# Designing a minibinder for a DUF4041 domain-containing protein

The target, a DUF4041 domain-containing protein: MSSIEEDLLEECYFPSSIEITEEIPKGIKLEIKKIQDRQKLMIRQKSACDVNLSEPYEIFNNVEDNYIDRLCILLIRAFNCDCHIIMSKIKQINIHVLGEMIEKSFYELNGLGEFKRNLFSVSISFEYFNLKLDELVLYYNYLNPDHKIDNLIDL

The starting minibinder: MEYLERYLGSRRLRAYGFSSQDAWRIAREIVEEVYARGVRNASQLLPEVLRAARRAGERHRREARR

Here is the predicted structure of the unmutated complex.
Amino acid sequence: MSSIEEDLLEECYFPSSIEITEEIPKGIKLEIKKIQDRQKLMIRQKSACDVNLSEPYEIFNNVEDNYIDRLCILLIRAFNCDCHIIMSKIKQINIHVLGEMIEKSFYELNGLGEFKRNLFSVSISFEYFNLKLDELVLYYNYLNPDHKIDNLIDL
Amino acid sequence: MEYLERYLGSRRLRAYGFSSQDAWRIAREIVEEVYARGVRNASQLLPEVLRAARRAGERHRREARR
């Protein structure tokens, strides 16, 4: 891996390109950064996508490793881009709709990765998807400072 | 449609050791079951979902000890 690839992946998580991070108090901003750092870690550790191979690993390890990695990067970048656009609408669209839009993006993109053209499938992991949901809730909590999402969990 | 209730239920289930996928699926099932029982008031739906998630989580944790 090179620092250029890390810079490109970080660009996919760059919140300022979507214009919702500048209004966030420092404490919540730190929590959002922790969630984003976890997402970056998953990408670096290649756990942001699930890869399912129907052929022996020796074929994919020797010939298709770079292709699979590039496909994972494409899926994650597309999902991150969709999610940043969705989150940029948090002041205009209620959180229930935004959450459904993130879930729709998740399943639609995974449908593209599950198309079996070369005996494999690639999908965005549920853990990564859940990190995006966590991030959405943190932005919602900031915009609703009297909000009680975290208070409701104590039930 | 019931994103917050499902999300918070799922988060509770994950805290009890469910996988992210199972937690997301089971939380949806819980929301649908509570809704089908006639709990349609949004202010009552969330507490019912969280109680059901806690009950499922406690059962899961007990079974995992074996």

Every structure and outcome here is a computed prediction, and none has been measured.

## Round 1: Ser20→Thr/Pro47→Trp

Problem: Binder Ser20, in helix 2, touches target Phe126 and hydrogen-bonds to Asn130. Binder Pro47, in helix 3, rests against target Leu155. Do threonine and tryptophan, respectively, make a better binder?

Solution: No, the prediction is a far worse one, with no reliable placement on the target. Added bulk at either site may be responsible. The starting design remains the parent sequence, on which the next round builds.

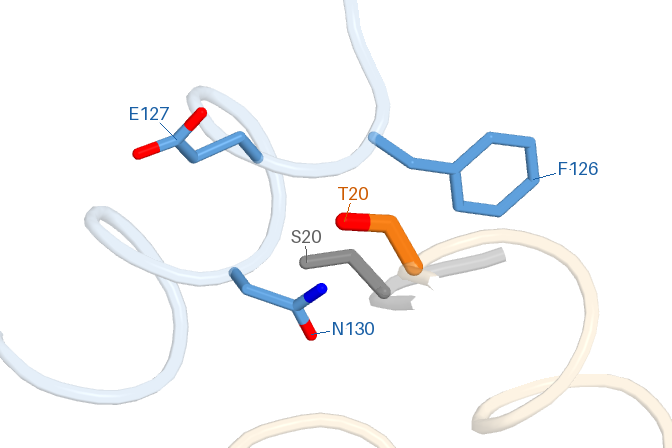
Ser20→Thr overlaid on the parent's pose, with the old side chain gray, the new one orange, and target Phe126, Glu127 and Asn130 blue. Here and below, any dashes link polar atoms that lie close in one sampled model; some don't hold up in repeat predictions, and the text doesn't count them.

## Round 2: Tyr3→Ser/Arg6→Tyr

Problem: In binder helix 1, Tyr3 lies against target Ile95, His96, Gly99 and Leu133, while Arg6 forms a salt bridge with target Glu103. After these replacements, how does binding compare?

Solution: It is predicted to be far worse, with no convincing complex, so the parent sequence stays. Serine probably cannot fill the ring's space, and tyrosine lacks the charge for a salt bridge.

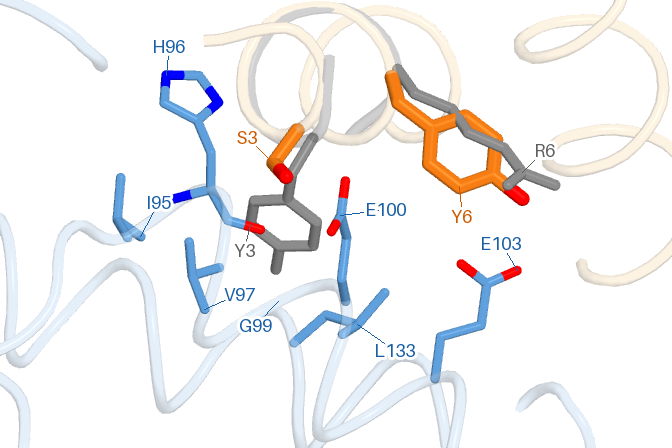
Tyr3→Ser/Arg6→Tyr on the parent's pose, near target Ile95, His96 and Glu103.

## Round 3: Glu2→Gly/Arg6→Lys/Leu45→Phe

Problem: Glu2, in the binder's opening loop, grazes target His96. Binder Arg6 pairs with target Glu103, and Leu45 in helix 3 has no steady target contact. Would this variant bind better or worse?

Solution: Better, in the prediction, and it becomes the parent sequence. Lys6 keeps the salt bridge, while Gly2 and Phe45 make no lasting contact. Binder Leu8 gains target Leu152, and binder Tyr3 loses target Leu136. These shifts do not clearly explain the gain.

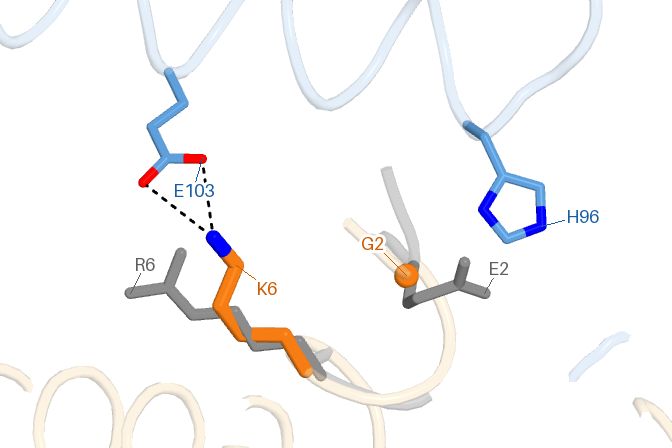
Arg6→Lys/Glu2→Gly with target His96 and Glu103.

## Round 4: Arg12→Phe/Trp24→His

Problem: Binder Arg12, in helix 1, hydrogen-bonds to the backbone of target Ile153. Trp24, in binder helix 2, nestles against target Phe126, Phe129 and Leu133 and hydrogen-bonds to Glu103. Good idea or bad idea for binding?

Solution: Bad idea. Predicted binding drops sharply, no dependable pose emerges, and the parent sequence stands. Phenylalanine's side chain cannot donate a hydrogen bond, and histidine likely covers less of the hydrophobic patch.

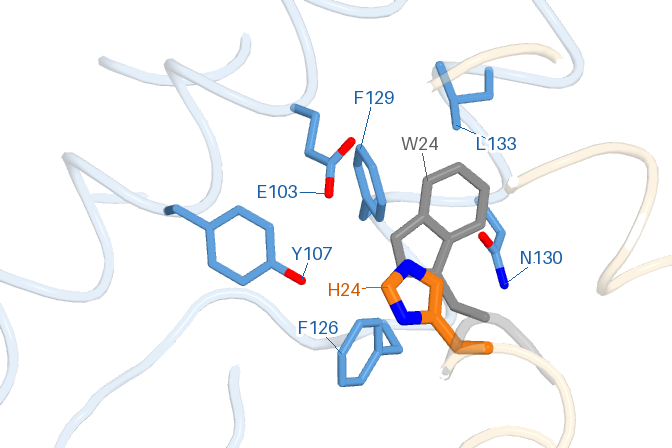
Trp24→His with target Glu103, Phe126, Phe129 and Leu133.

## Round 5: Leu4→Thr/Ser20→Arg

Problem: Binder Leu4, in helix 1, sits against target Ile95, His96 and Ile149. Binder Ser20 meets target Phe126, Glu127 and Asn130. Does this pair of replacements improve the binder?

Solution: No, it is modelled as far worse, cannot be placed with confidence, and is dropped. Threonine may be too small and polar for leucine's site, or arginine too long for serine's.

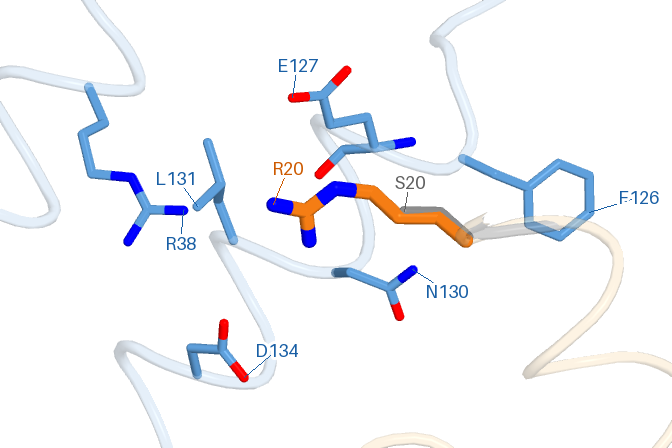
Ser20→Arg on the parent's pose, near target Phe126, Glu127 and Asn130.

## Round 6: Leu4→Val/Tyr7→Phe/Leu46→Phe

Problem: Binder Leu4 touches target Ile95, His96 and Ile149. Tyr7, on the same helix, covers target Leu133 and Val137 and hydrogen-bonds to Asp134. Binder Leu46, in helix 3, meets target Leu152. How does the variant compare with the parent sequence?

Solution: Its computed binding is far worse and its position uncertain, so it is set aside. Even conservative replacements can cost something, perhaps here leucine's reach or tyrosine's hydroxyl.

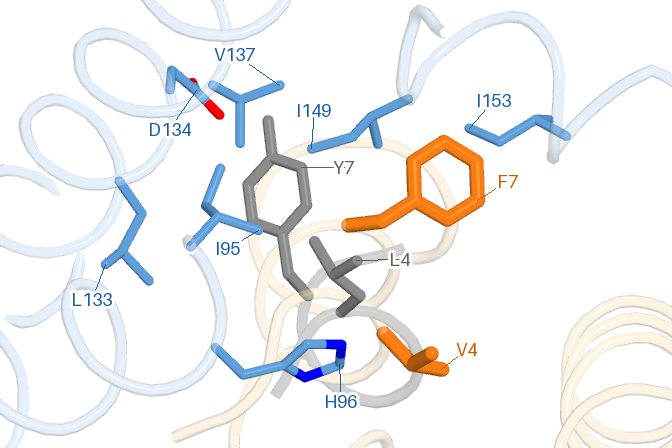
Tyr7→Phe/Leu4→Val on the parent's pose, near target Ile95, Asp134 and Ile149.

## Round 7: Lys6→Ile/Ser20→Ala

Problem: Binder Lys6 pairs with target Glu103, and binder Ser20 touches target Phe126 and Glu127 while hydrogen-bonding to Asn130. Would two nonpolar replacements bind better or worse?

Solution: Worse, by prediction, so neither is kept. Ile6 has no steady target contact, and Ala20 retains only Phe126. The lost salt bridge and hydrogen bond are both plausible causes.

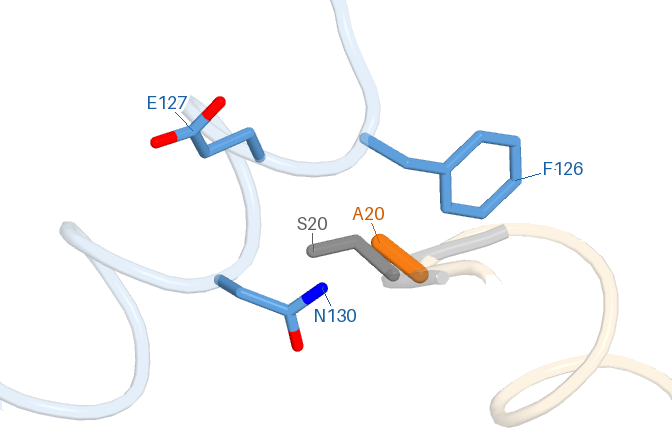
Ser20→Ala with target Phe126, Glu127 and Asn130.

## Round 8: Gly2→Arg/Tyr3→Phe/Leu8→Ile

Problem: Binder Gly2 has no regular partner. In helix 1, Tyr3 covers target Ile95, His96, Gly99 and Leu133, and Leu8 meets target Ile149, Leu152 and Ile153. Are these replacements a good idea?

Solution: They are. Predicted affinity rises, giving a new parent sequence. Arg2 brushes target His96 and Glu100, and Ile8 keeps leucine's partners. Phe3 trades target Ile95 for Leu136 and has a backbone hydrogen bond to His96. The hydroxyl at position 3 seems dispensable, though no single replacement can take the credit.

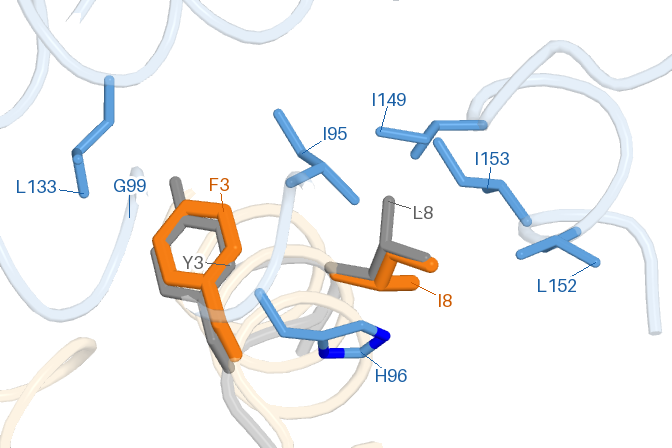
Tyr3→Phe/Leu8→Ile with target His96, Leu133, Ile149 and Ile153.

## Round 9: Leu4→His/Trp24→Ile/Leu46→Asp

Problem: Binder Leu4 lies by target Ile95 and Ile149, binder Trp24 by target Phe126 and Phe129, and binder Leu46 by target Leu152. Does replacing all three make a better binder?

Solution: No, predicted binding is far worse, without a trustworthy pose, and the parent sequence is retained. Polar groups at the leucine sites and loss of the broad tryptophan ring probably disrupt hydrophobic packing.

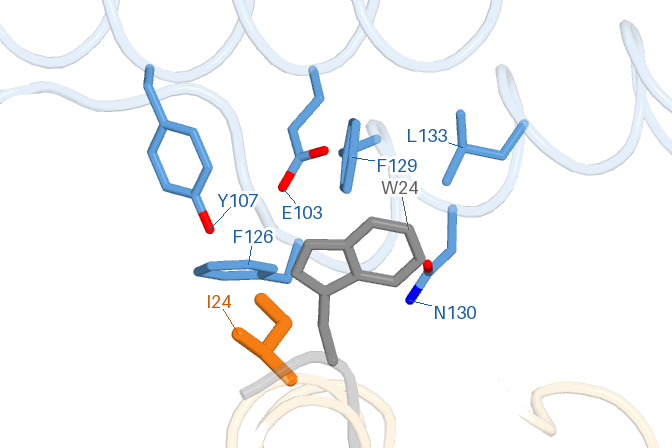
Trp24→Ile on the parent's pose, near target Phe126, Phe129 and Leu133.

## Round 10: Ile8→Leu/Gln21→Arg

Problem: Binder Ile8 touches target Ile149, Leu152 and Ile153, while Gln21, in binder helix 2, leans on target Phe126. Following these replacements, how does binding compare?

Solution: It is predicted to be better, and both carry forward. Leu8 holds Ile149 and Ile153 but not Leu152. Arg21 keeps Phe126 and adds a salt bridge to target Asp50, a likely contributor, though not tested alone.

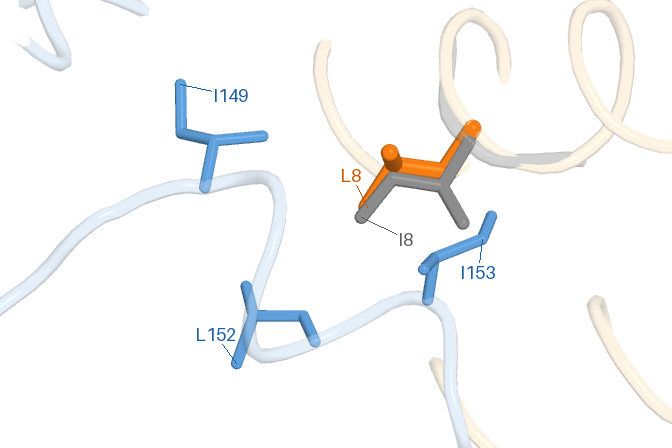
Ile8→Leu with target Ile149, Leu152 and Ile153.

## Round 11: Leu4→Arg/Arg14→Ala/Arg21→Leu

Problem: Binder Leu4 contacts target Ile95, His96 and Ile149. Binder Arg14, in helix 1, touches target Asn130 and pairs with Asp134, while binder Arg21 pairs with target Asp50. Would the variant bind better or worse?

Solution: Far worse, the model suggests, and it is discarded. It finds no secure placement, plausibly because a charge enters a largely hydrophobic site while salt bridges are removed.

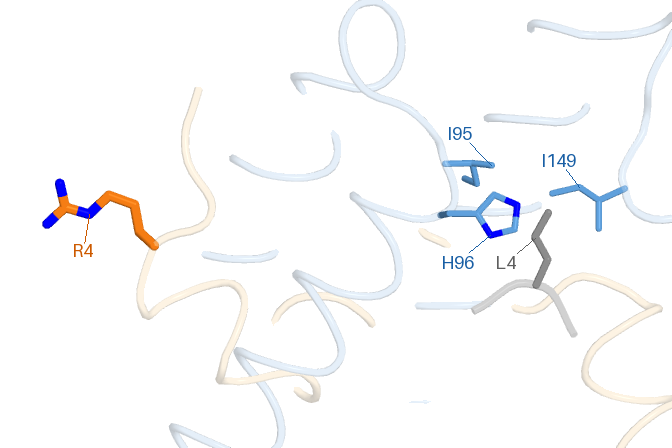
Leu4→Arg on the parent's pose, near target Ile95, His96 and Ile149.

## Round 12: Ser10→Leu/Ser20→Ala

Problem: Binder Ser10, in helix 1, only skims target Asn130. Binder Ser20 hydrogen-bonds to that residue and touches target Phe126 and Glu127. Good idea or bad idea?

Solution: Good idea. Expected affinity rises, and this becomes the parent sequence. Leu10 settles against Asn130, and Ala20 keeps Phe126 and Glu127. Binder Arg14 leaves target Asn130 and Asp134 for a salt bridge with Glu127. Target Glu103 loses its hydrogen bond to binder Trp24 but pairs with binder Arg28, and binder Phe3 gains target Ile95.

Ala20 also appeared in round 7, so that setback may have come from losing Lys6, or Leu10 may compensate here.

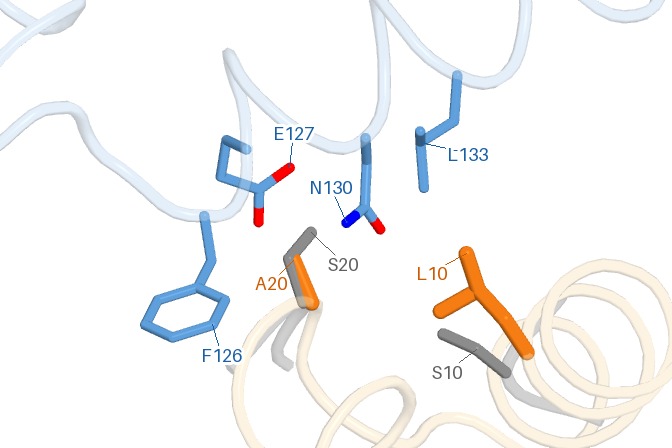
Ser20→Ala/Ser10→Leu with target Phe126, Glu127 and Asn130.

## Round 13: Tyr7→Asn/Leu50→Met

Problem: Binder Tyr7 lies across target Leu133, Asp134 and Val137, and Leu50, in binder helix 3, touches target Ile153. Do these replacements improve binding?

Solution: No, the prediction is far worse, with no settled complex, and neither is adopted. Asparagine can form hydrogen bonds but is probably too short to stand in for the ring.

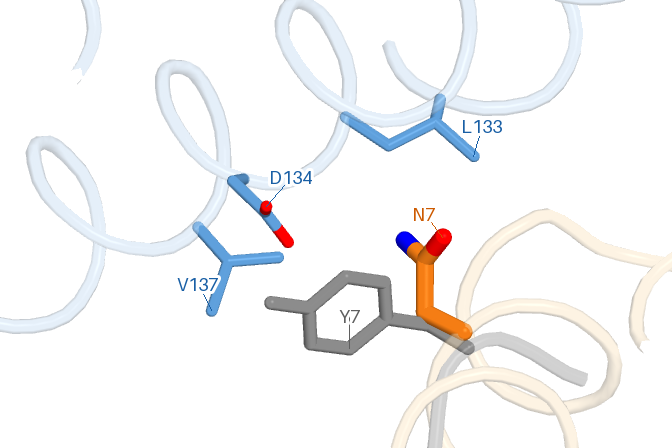
Tyr7→Asn on the parent's pose, near target Leu133, Asp134 and Val137.

## Round 14: Tyr7→Arg/Arg21→Gln

Problem: Binder Tyr7 hydrogen-bonds to target Asp134, and binder Arg21 engages target Asp50 and Phe126. How does this variant compare with the parent sequence?

Solution: It is computed to bind far worse, lacks a credible pose, and is rejected. Arginine could in principle pair with Asp134, but may fit poorly beside target Leu133 and Val137. Glutamine also gives up the charge facing Asp50.

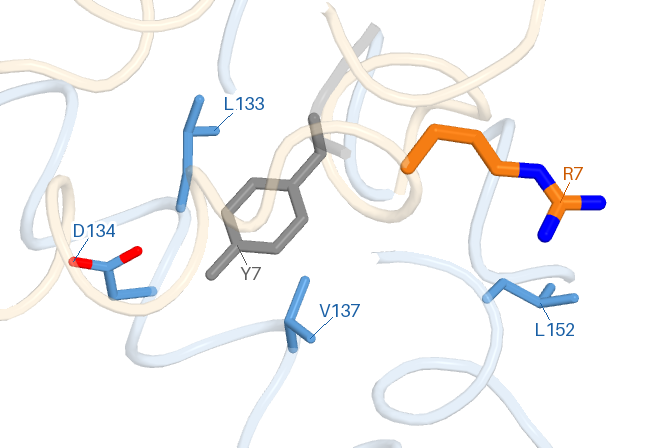
Tyr7→Arg on the parent's pose, near target Leu133, Asp134 and Val137.

## Round 15: Tyr7→Arg/Leu8→Met

Problem: Binder Tyr7 covers target Leu133, Asp134 and Val137, and its neighbour Leu8 meets target Ile149 and Ile153. Would this combination bind better or worse?

Solution: Far worse in the model, with its placement unresolved, so the parent sequence holds. Arg21 is intact this time, which points toward the shared Tyr7→Arg, although methionine may contribute.

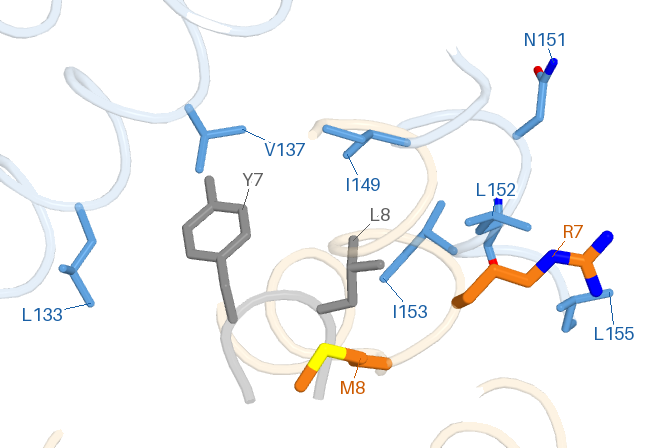
Tyr7→Arg/Leu8→Met on the parent's pose, near target Leu133, Val137, Ile149 and Ile153.

## Round 16: Met1→Phe/Phe3→Leu/Arg54→Tyr

Problem: Met1, in the binder's opening loop, grazes target His96 and Glu100, and Arg54, in binder helix 3, brushes target Leu155. Binder Phe3 nests among target Ile95, His96, Gly99, Leu133, Leu136 and Val137. Is replacing them a good or bad idea?

Solution: Bad. Modelled binding falls steeply, no clear pose remains, and the variant is dropped. Since the other two residues hardly engage the target, losing the ring at position 3 is the likeliest cause.

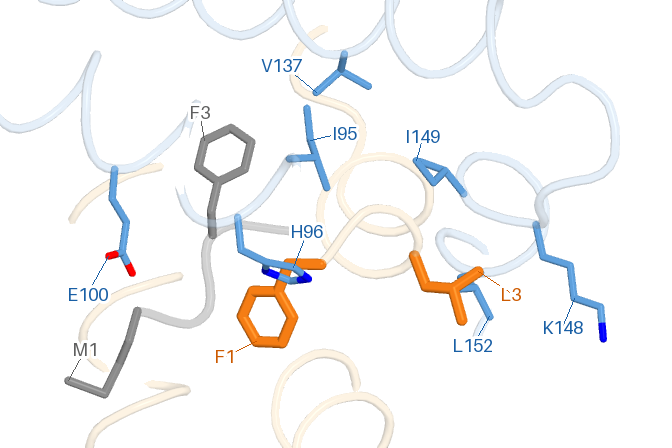
Phe3→Leu/Met1→Phe on the parent's pose, near target Ile95, His96, Glu100 and Val137.

## Round 17: Met1→His/Tyr7→Ile/Arg12→Trp

Problem: Binder Met1 lightly touches target His96 and Glu100. Binder Tyr7 and Arg12 hydrogen-bond to target Asp134 and the Ile153 backbone, respectively. Do these replacements make a better binder?

Solution: No, a far worse one is predicted, with no reliable arrangement, and the parent sequence stays. Isoleucine lacks tyrosine's ring and hydroxyl, and tryptophan may not reach the backbone as flexible arginine does.

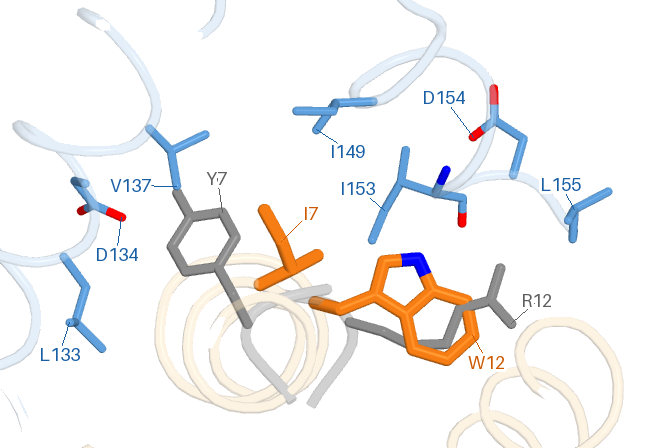
Tyr7→Ile/Arg12→Trp on the parent's pose, near target Asp134, Val137 and Ile153.

## The resulting design

The best design comes from round 12 and is predicted to bind far better than the start, with a confidently modelled interface. It carries Glu2→Arg/Tyr3→Phe/Arg6→Lys/Ser10→Leu/Ser20→Ala/Gln21→Arg/Leu45→Phe.

Its sequence: MRFLEKYLGLRRLRAYGFSARDAWRIAREIVEEVYARGVRNASQFLPEVLRAARRAGERHRREARR

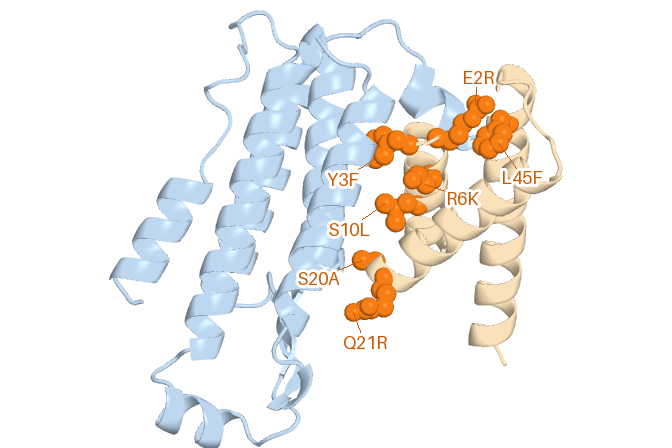
The final complex, with the target pale blue, the binder pale orange, and side chains that differ from the start as orange spheres.

## What this target wants

The predictions favor a hydrophobic face on binder helices 1 and 2. That means an aromatic ring at position 3 against target His96 and Leu133, leucine at 4 by target Ile95, tyrosine at 7 reaching target Asp134, and leucine or isoleucine at 8 by target Ile149. Binder Trp24 covers target Phe126 and Phe129, while helix 3 sets Leu46 and Leu50 against target Leu152 and Ile153. Leucine at binder position 10 is favored together with a small residue at 20.

Around that face, the predictions favor positive charges. Binder Lys6 and Arg28 pair with target Glu103, and binder Arg11, Arg14 and Arg21 with target Asp150, Glu127 and Asp50, respectively. Binder Arg12 holds the backbone of target Ile153.

They disfavor variants that remove the ring at 3, replace Leu4, Tyr7 or Trp24, enlarge position 20 beyond serine, or lose the charge at 6. Because every round combines replacements, each of these preferences remains an inference.